A nanobody against the KfrA N-terminal domain, mutant by mutant

The target is the KfrA N-terminal DNA-binding domain-containing protein from Pseudomonas.

Target sequence: MNSNIKGAGLQELYDALLRLVNNKPERVEKGTSISFRTVALEAGKDPSLIRKDREIYAPLIADIEHYAAIQKEKSAKKNGQVTELKARNAQLRNEVERIEELWKAALARELFLLDQIDEYEQRWKKHTNVVDFVPNGSSINH

Starting nanobody, numbered sequentially along the chain: EVQLVESGGGVVQPGGSLRLSCVASRILSDDSYMAWYRQTPGNQRDWLATITSGGRANYADSVKGRFTVSRDNAKNTVYLQMNSLRPEDTALYYCRDVDTNYWGQGTLVTVSS

Predicted structure:
């Protein structure tokens, strides 16, 4: 067993950082934010492993902070897009609801008109059947 | 603020098993990662296992194959199943919300004949 494996342990942390940068994690969820804790977690280590007061981690910490800032900037741009899409989605949902209300109103008018047609048909039948019972001699000529 | 309460500790013989529970007093985030640690007197806390929000578990080499972490998000609870316990597993066991860095009070596990 190699007692001088300091570089091997640090290399595991760098490999974990690279996987997070490429969004191809093996141990954490896809899309996980890059941080000291998440790099350690991705390497399968104690989330408290990477400490700023340890000089051995100084270059790694600089790289983690660099890529975290890049990721945060990309996420902020993507969040602006998500906000716009949510607003558009809400707008479309409202428009669907309004169109459904108009459709229901049109259907109600159709049913009402069909009922009116039936009512007029029944009244017309009654007038034609009452022709001979008009005392003033007027016929349904009408 | 999340408060974490561990339970299930006790005295067990070597080779025995225990199941620890960690209940959050408030709703855990869908993105919360939870971890288990243990501590012996005079030593730093040792990391044992972490479970992601999606249920992926990672273990320290010292407990791989003996301990299993799981979670039930509907109950806001994380479990640590400890099998094949040894006297060196005697410690105060803590759960931790990794994202918020809140810790529980700990539950004592004693493995002795």
């Amino acid at each position: 067993m190699n007692s001088n494996i300091k570089g091997a342990g640090l290399q595991e942390l760098y490999d974990a950082l690279l996987r997070l940068v490429n969004n191809k994690p093996e141990r954490v969820e896809k899309g996980t934010s890059i941080s000291f804790r998440t790099v350690a977690l991705e390497a399968g280590k104690d989330p408290s492993l990477i400490r700023k007061d340890r000089e051995i981690y100084a270059p790694l910490i600089a790289d983690i902070e660099h890529y975290a800032a890049i990721q945060k900037e990309k996420s902020a741009k993507k969040n602006g897009q998500v906000t716009e899409l949510k607003a558009r989605n809400a707008q479309l949902r409202n428009e669907v609801e309004r169109i459904e209300e108009l459709w229901k109103a049109a259907l109600a008018r159709e049913l009402f008109l069909l009922d009116q047609i039936d009512e007029y048909e029944q009244r017309w039948k009654k007038h034609t059947n009452v022709v001979d019972f008009v005392p003033n001699g007027s016929s349904i000529n009408h | 603020e999340v408060q974490l309460v561990e339970s299930g500790g006790g005295v067990v013989q070597p080779g025995g098993s225990l199941r620890l529970s960690c209940v959050a007093s408030r709703i855990l985030s869908d993105d919360s990662y939870m971890a288990w640690y243990r501590q012996t007197p005079g030593n730093q806390r040792d990391w044992l296992a972490t479970i992601t929000s999606g249920g992926r578990a990672n273990y320290a080499d010292s407990v791989k194959g003996r301990f299993t972490v799981s979670r039930d998000n509907a109950k806001n609870t994380v479990y640590l199943q400890m099998n094949s316990l040894r006297p060196e597993d005697t410690a105060l066991y803590y759960c931790r919300d990794v994202d918020t860095n809140y810790w529980g009070q700990g539950t004592l596990v004693t493995v002795s004949s």

Every structure and every binding outcome described here comes from a structure prediction model, not from a laboratory measurement, so whether any of these designs really binds is unknown.

The first mutant carries Y33R/R96H, one substitution in CDR1 and one in CDR3. It ranks far worse than the starting design, which remains the working design. There, the binder's Tyr33 lies against the target's Val28 and Leu41 and hydrogen-bonds to Thr32, while the binder's Arg96 hydrogen-bonds to Ser48. With both replaced, the model finds no placement it trusts, so there are no new contacts to read. A likely factor is that a charged arginine is a poor substitute for an aromatic ring against Val28 and Leu41, but the two substitutions were not separated.

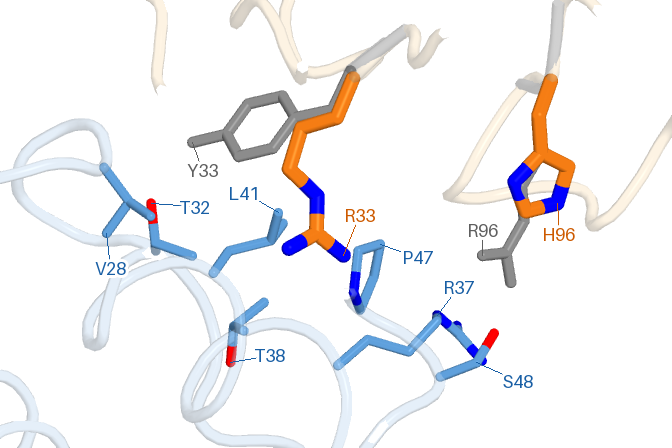
Y33R/R96H laid onto the earlier design's pose, with the old side chains in gray, the new ones in orange and target residues including Val28, Leu41 and Ser48 in blue. In every panel, a dashed line is a polar contact in that particular model; some don't hold up in repeat predictions, and the text doesn't count them.

The next mutant, Y33E/V98N, changes CDR1 and CDR3 again. It too ranks far worse, and the starting design is kept. Val98 of the binder sits against Arg37 and Pro47 of the target, and its backbone hydrogen-bonds to Arg37; Tyr33 has the role already described. The mutant yields no dependable pose. Both substitutions put a polar or charged group where a largely nonpolar one had been, which probably costs cover over Val28, Leu41 and Pro47.

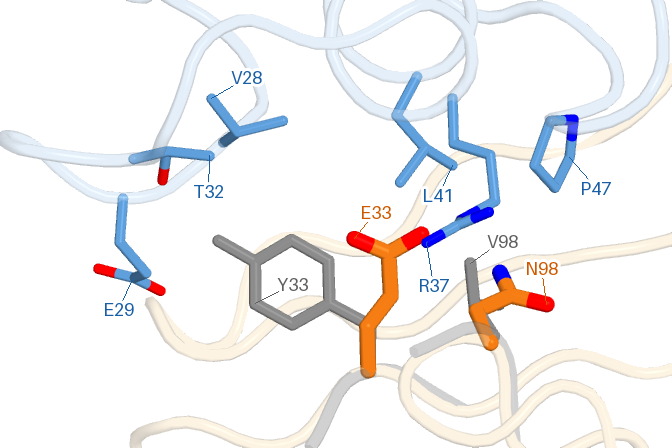
Y33E/V98N laid onto the earlier design's pose, near target residues Val28, Arg37, Leu41 and Pro47.

T50F/V98I alters one residue in CDR2 and one in CDR3. This mutant ranks better than the starting design and becomes the working design. Residue 50 touches Leu41, on a target helix, both as threonine and as phenylalanine. Residue 98 exchanges its contacts with Arg37, including the backbone hydrogen bond, for contact with Leu41, and it stays on Pro47. Nearby, the binder's unchanged Asn58 gains a hydrogen bond to Arg27. The plausible reason is size: both new side chains are larger and more greasy, which suits Leu41 and Pro47. The gain belongs to the pair, since neither was tried alone.

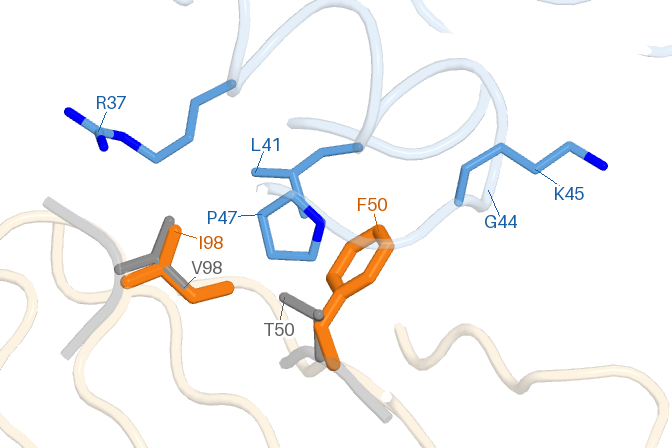
T50F/V98I beside target residues Arg37, Leu41 and Pro47.

Next comes Y33A/S53G/R96S, spread over all three CDRs. It ranks far worse, and the working design stands. In that design Tyr33 covers Val28, Glu29 and Leu41, and its side chain hydrogen-bonds to the backbone of Glu29. Ser53 makes only marginal contact with Glu29. Arg96 hydrogen-bonds to Ser48, although it also lies near the like-charged Arg37. The model cannot place the mutant with confidence. Alanine is probably too small to replace the tyrosine's broad contact, though the other two changes may contribute.

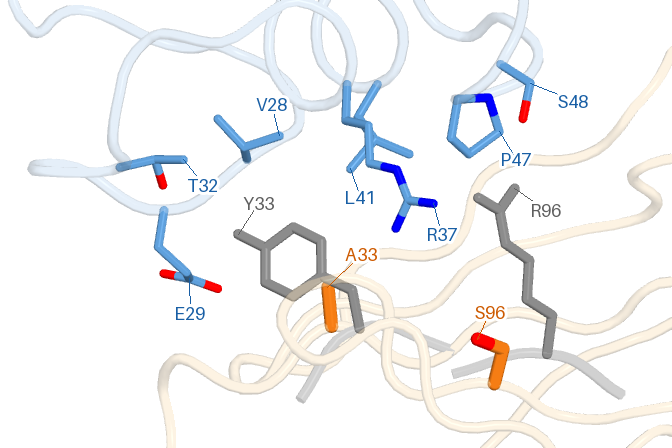
Y33A/R96S near target residues Val28, Glu29, Leu41 and Ser48.

T52D/N58H puts two substitutions into CDR2. The mutant ranks far worse and is not carried forward. Thr52 of the working design hydrogen-bonds to the target's Glu29 and rests against it, while Asn58 does the same with Arg27. After the change no reliable pose emerges. Aspartate at 52 would bring a negative charge up to the negative Glu29, and repulsion there is a reasonable suspect; the share due to histidine at 58 is unknown.

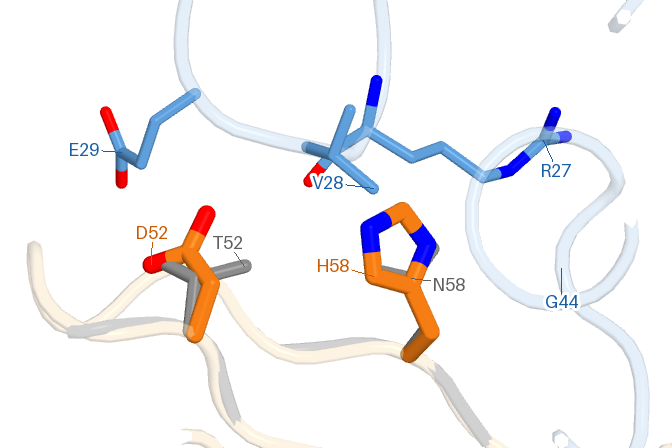
T52D/N58H laid onto the earlier design's pose, near target residues Arg27, Val28 and Glu29.

S29P/Y33D/N58V combines two substitutions in CDR1 with one in CDR2. It ranks better, and all three changes enter the working design. The binder also shifts on the target. Residue 29 has no lasting contact before or after. Residue 33 leaves Val28, Glu29 and Leu41 and, as aspartate, forms a salt bridge with Arg37. Residue 58 gives up its hydrogen bond to Arg27 and, as valine, lies on Leu41. The shift brings Trp47 onto Leu41 and Phe50 onto Arg37 and Pro47, but costs Thr52 and Gly54 their contacts with Glu29. The new pairing of opposite charges at Arg37 may help pay for those losses, though the three changes cannot be ranked against one another.

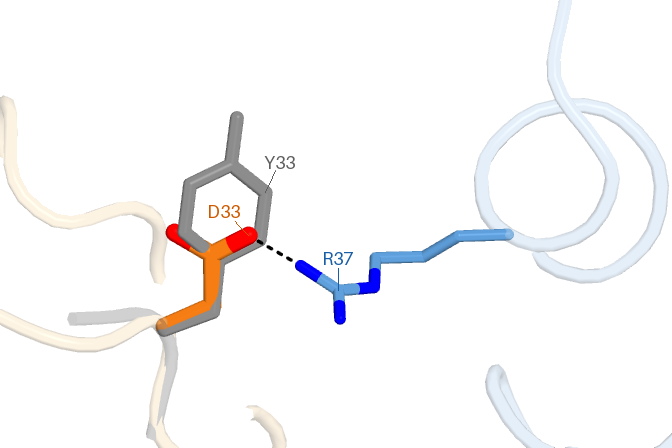
Y33D near target residue Arg37, with the old binder laid onto the new pose.

F50T/V58N/I98Y changes two CDR2 residues and one in CDR3. It ranks far worse, leaving the working design in place. Phe50 had reached Arg37, Leu41 and Pro47; threonine there only grazes Leu41 and Pro47. Asn58 keeps contact with Leu41 and adds a side-chain hydrogen bond to the backbone of Arg27. Residue 98 moves from Arg37 to Pro47. So one hydrogen bond is gained, yet the ranking falls steeply. The small threonine's loss of cover is the most visible deficit, though not an isolated one.

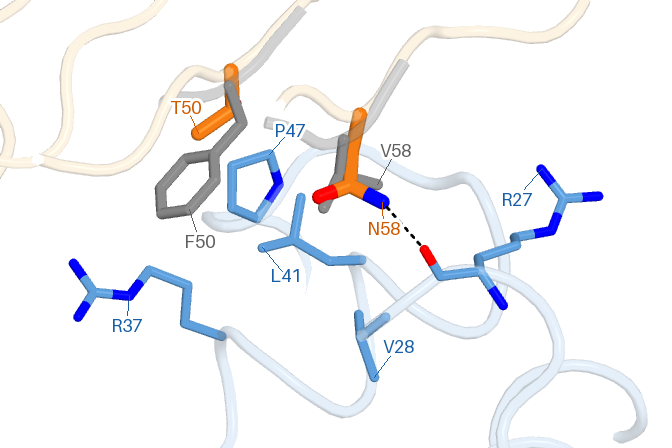
F50T/V58N near target residues Arg27, Arg37, Leu41 and Pro47.

F50W/R96T/I98L again pairs position 50 with CDR3. This mutant ranks worse, and the working design is retained. Tryptophan at 50 touches Leu41 but not Arg37 or Pro47, which phenylalanine also reached. Threonine at 96 has no steady partner, so the arginine's hydrogen bond to Ser48 is gone. Leucine at 98 rests on Pro47 instead of Arg37. The bulkier tryptophan may not fit the space that phenylalanine fills, but three simultaneous changes leave that open.

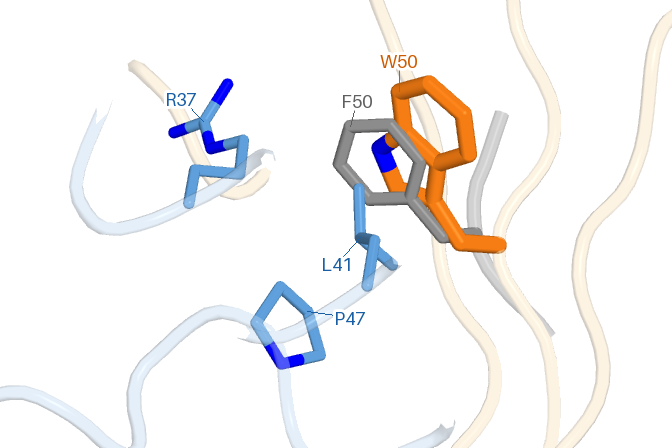
F50W near target residues Arg37, Leu41 and Pro47.

D33Y/I98S/D99Y touches CDR1 once and CDR3 twice. It ranks far worse, so nothing changes in the working design. Asp33 and Asp99 of the binder both form salt bridges with the target's Arg37, and Ile98 lies against the same arginine. The mutant has no pose the model can vouch for. Removing both negative charges that face Arg37 is a likely cause, with the loss of isoleucine's greasy surface as a possible addition.

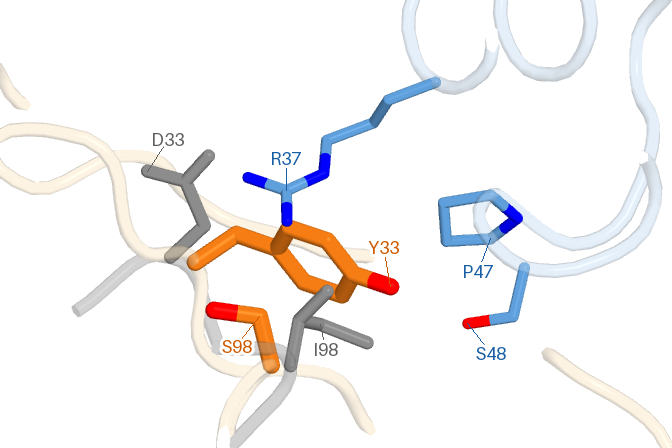
D33Y/I98S laid onto the earlier design's pose, near target residues Arg37, Pro47 and Ser48.

T52D/N101D introduces an aspartate into CDR2 and another into CDR3. The mutant ranks better and becomes the working design. Neither residue has a steady contact with the target, before or after. The one recorded gain is elsewhere: Ile98 now also rests on Pro47. The contacts do not explain the improvement. They do show that the setting of residue 52 has changed, because since the shift in pose it no longer touches Glu29.

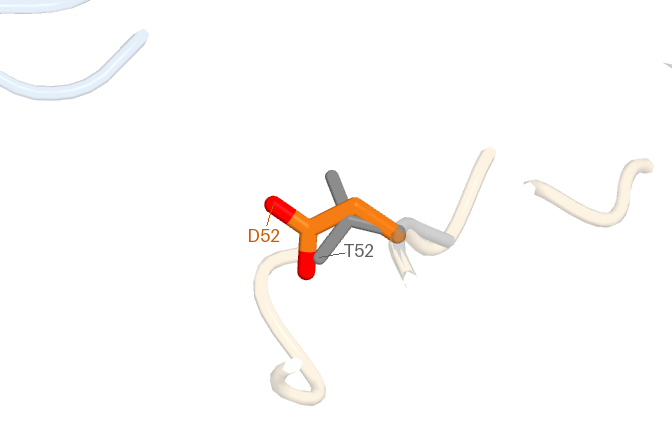
T52D, with no target residue close enough to be drawn.

F50T/R56S alters two positions in CDR2. It ranks worse, and the working design is kept. Threonine at 50 retains Leu41 but loses Arg37 and Pro47. Arg56 of the binder had formed a salt bridge with Glu29; serine still lies against Glu29 and hydrogen-bonds to it, but carries no charge. Less cover at one site and a weaker electrostatic match at the other could each account for the drop.

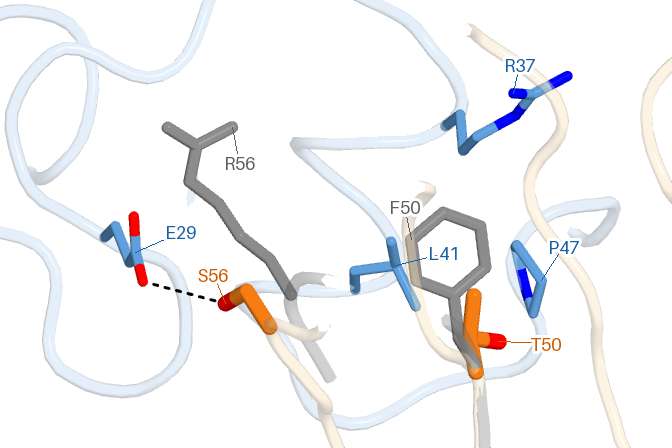
F50T/R56S near target residues Glu29, Arg37, Leu41 and Pro47.

D33Y/R56S joins a CDR1 substitution to the same serine in CDR2. It also ranks worse and is set aside. Tyrosine at 33 still lies against Arg37, but the salt bridge is gone. Serine at 56 again keeps a hydrogen bond to Glu29 without the ionic contact. Each substitution removes one pairing of opposite charges, which is probably why the ranking falls, though the mutant cannot say which matters more.

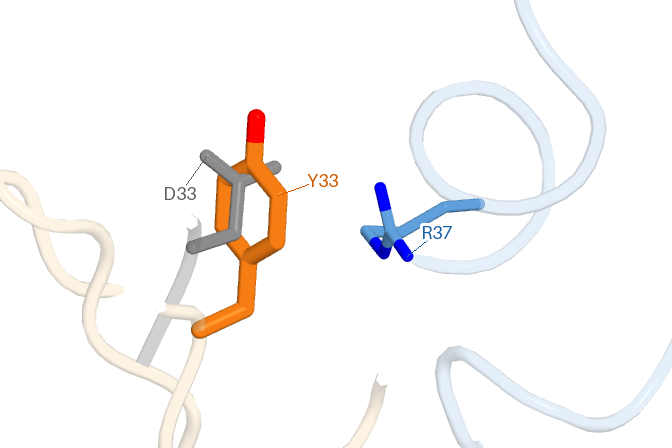
D33Y near target residue Arg37.

F50N/D99E changes CDR2 and CDR3. The mutant ranks worse, and the working design holds. Glutamate at 99 preserves the salt bridge with Arg37. Asparagine at 50 touches only Leu41, with Arg37 and Pro47 lost. The contacts therefore point to position 50, where a smaller, polar side chain is a weaker match for Leu41 and Pro47, although an effect of the longer acid at 99 is not excluded.

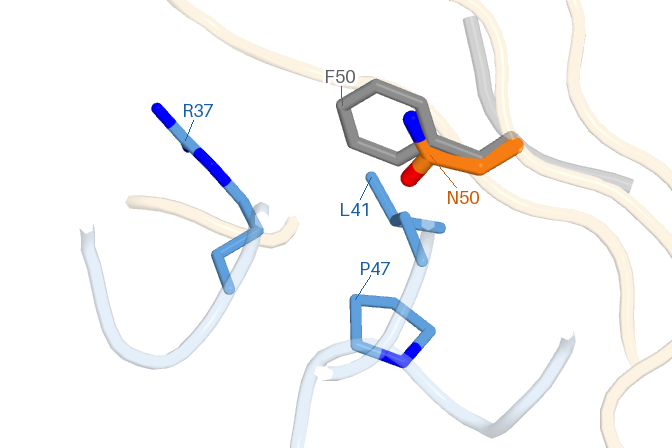
F50N near target residues Arg37, Leu41 and Pro47.

F50S/D99N revisits the same two positions. It ranks worse as well, and neither change is adopted. Serine at 50 is left with only slight contact to Leu41 and Pro47. Asparagine at 99 hydrogen-bonds to Arg37 but, being neutral, cannot form the salt bridge. Lost size at 50 and lost charge at 99 are both credible reasons, and they are not separated.

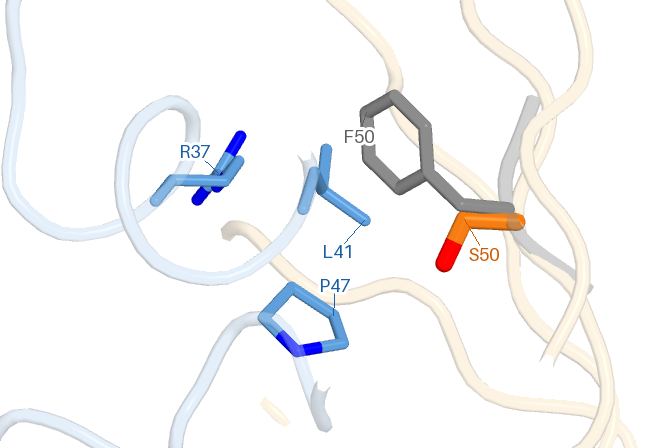
F50S near target residues Arg37, Leu41 and Pro47.

F50L/I98D/D99W makes one change in CDR2 and two in CDR3. It ranks far worse, and the working design is unchanged. The residues replaced are Phe50, on Arg37, Leu41 and Pro47; Ile98, on Arg37 and Pro47; and Asp99, in its salt bridge with Arg37. No trustworthy pose results. Tryptophan at 99 removes a negative charge facing Arg37, a probable contributor. Whether leucine at 50 would be tolerated by itself remains unknown.

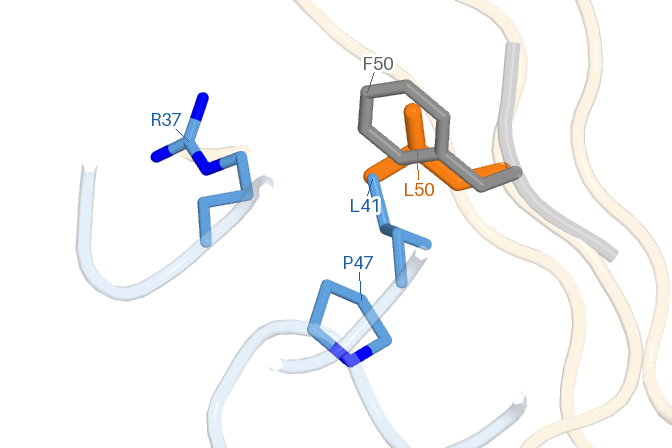
F50L laid onto the earlier design's pose, near target residues Arg37, Leu41 and Pro47.

R96E/I98V places both substitutions in CDR3. This mutant ranks far worse and is not taken up. Arg96 had hydrogen-bonded to Ser48, and Ile98 had rested on Arg37 and Pro47. The model again offers no firm placement. Valine is only slightly smaller than isoleucine, while glutamate reverses the charge at 96, but the contacts do not explain why the fall is so large.

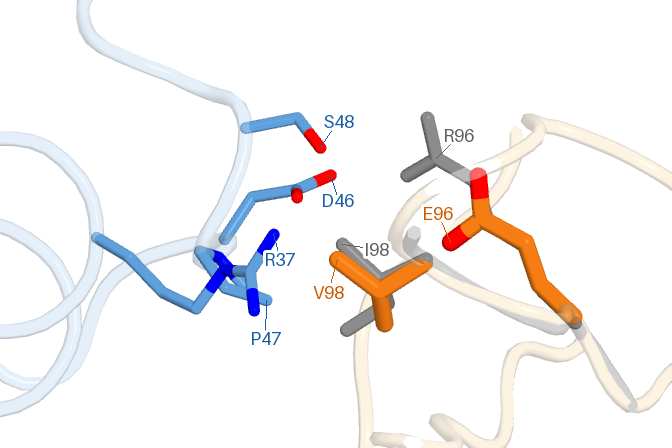
R96E/I98V laid onto the earlier design's pose, near target residues Arg37, Pro47 and Ser48.

D33W/V58Q changes CDR1 and CDR2. It ranks far worse, and the working design stays. Asp33 had both touched Arg37 and formed a salt bridge with it, and Val58 had lain on Leu41. The mutant's pose is too uncertain to interpret. Tryptophan offers an aromatic surface but no negative charge for Arg37, and glutamine is less suited than valine to greasy Leu41; either could matter.

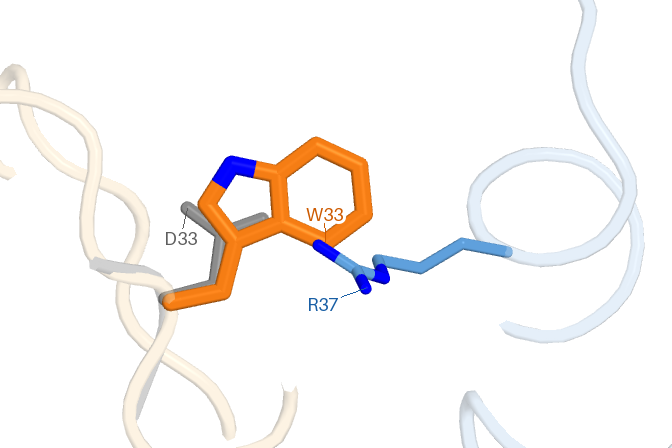
D33W laid onto the earlier design's pose, near target residue Arg37.

D33G/V58I returns to the same pair of positions. The mutant ranks far worse, so the working design is again retained. Glycine at 33 has no steady contact with the target. Isoleucine at 58 reaches more than valine did, touching Arg27, Val28 and Leu41, while Phe50 loses Pro47. The wider contact at 58 does not rescue the design, perhaps because glycine has no side chain with which to answer Arg37's charge.

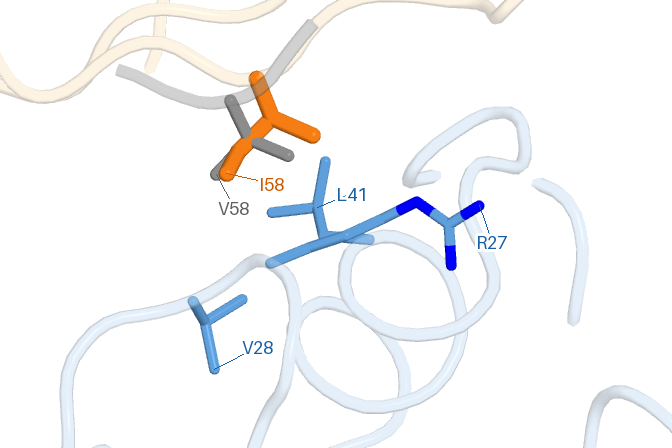
V58I near target residues Arg27, Val28 and Leu41.

The best design overall is therefore the one that arrived with T52D/N101D. Relative to the start it carries S29P, Y33D, T50F, T52D, N58V, V98I and N101D. It ranks far better than the starting design, and its predicted interface is held with moderate confidence.

Final sequence: EVQLVESGGGVVQPGGSLRLSCVASRILPDDSDMAWYRQTPGNQRDWLAFIDSGGRAVYADSVKGRFTVSRDNAKNTVYLQMNSLRPEDTALYYCRDIDTDYWGQGTLVTVSS

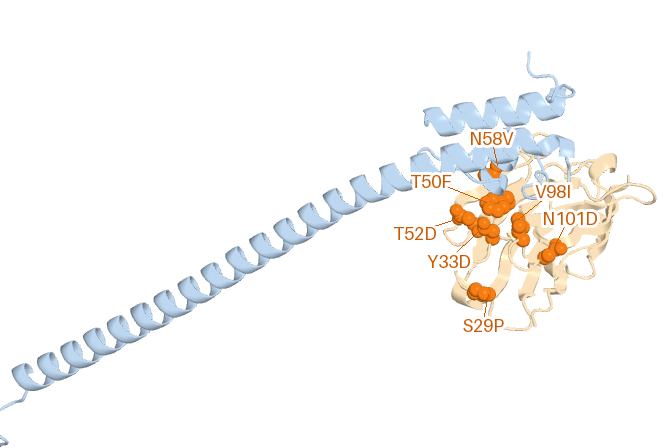
The whole final complex, with the target in pale blue, the binder in pale orange and the side chains that differ from the start shown as orange spheres.

What the predictions favor on this target is a greasy center flanked by matched charges. The center is Leu41 and Pro47, covered by the binder's Phe50, Val58, Ile98 and framework Trp47. Position 50 favors phenylalanine: threonine, serine, asparagine and tryptophan all appear in lower-ranked mutants with less contact there, though always alongside other changes. Position 98 seems to want a medium-sized greasy side chain, with isoleucine present in the best design; the alternatives were never tested alone.

Arg37 calls for negative charge. Asp33 and Asp99 both supply it, and every mutant that removed Asp33 after the pose shifted ranks worse or far worse, again in combination. Glutamate at 99 keeps the salt bridge, but the mutant carrying it still ranks worse. On the other side, Glu29 favors a positive partner, supplied by Arg56, while framework Asp61 forms a salt bridge with Arg27. Arg96 is worth keeping for its hydrogen bond to Ser48, since every mutant that replaced it ranks lower, though none changed it alone.

The things to avoid are small or polar residues at 50, neutral residues at 33, and a negative charge placed against Glu29. That last caution depends on the pose: aspartate at 52 appears in a far worse mutant when residue 52 touches Glu29, and in the best design once it does not. A substitution should therefore be judged against the current pose, not the one it started from.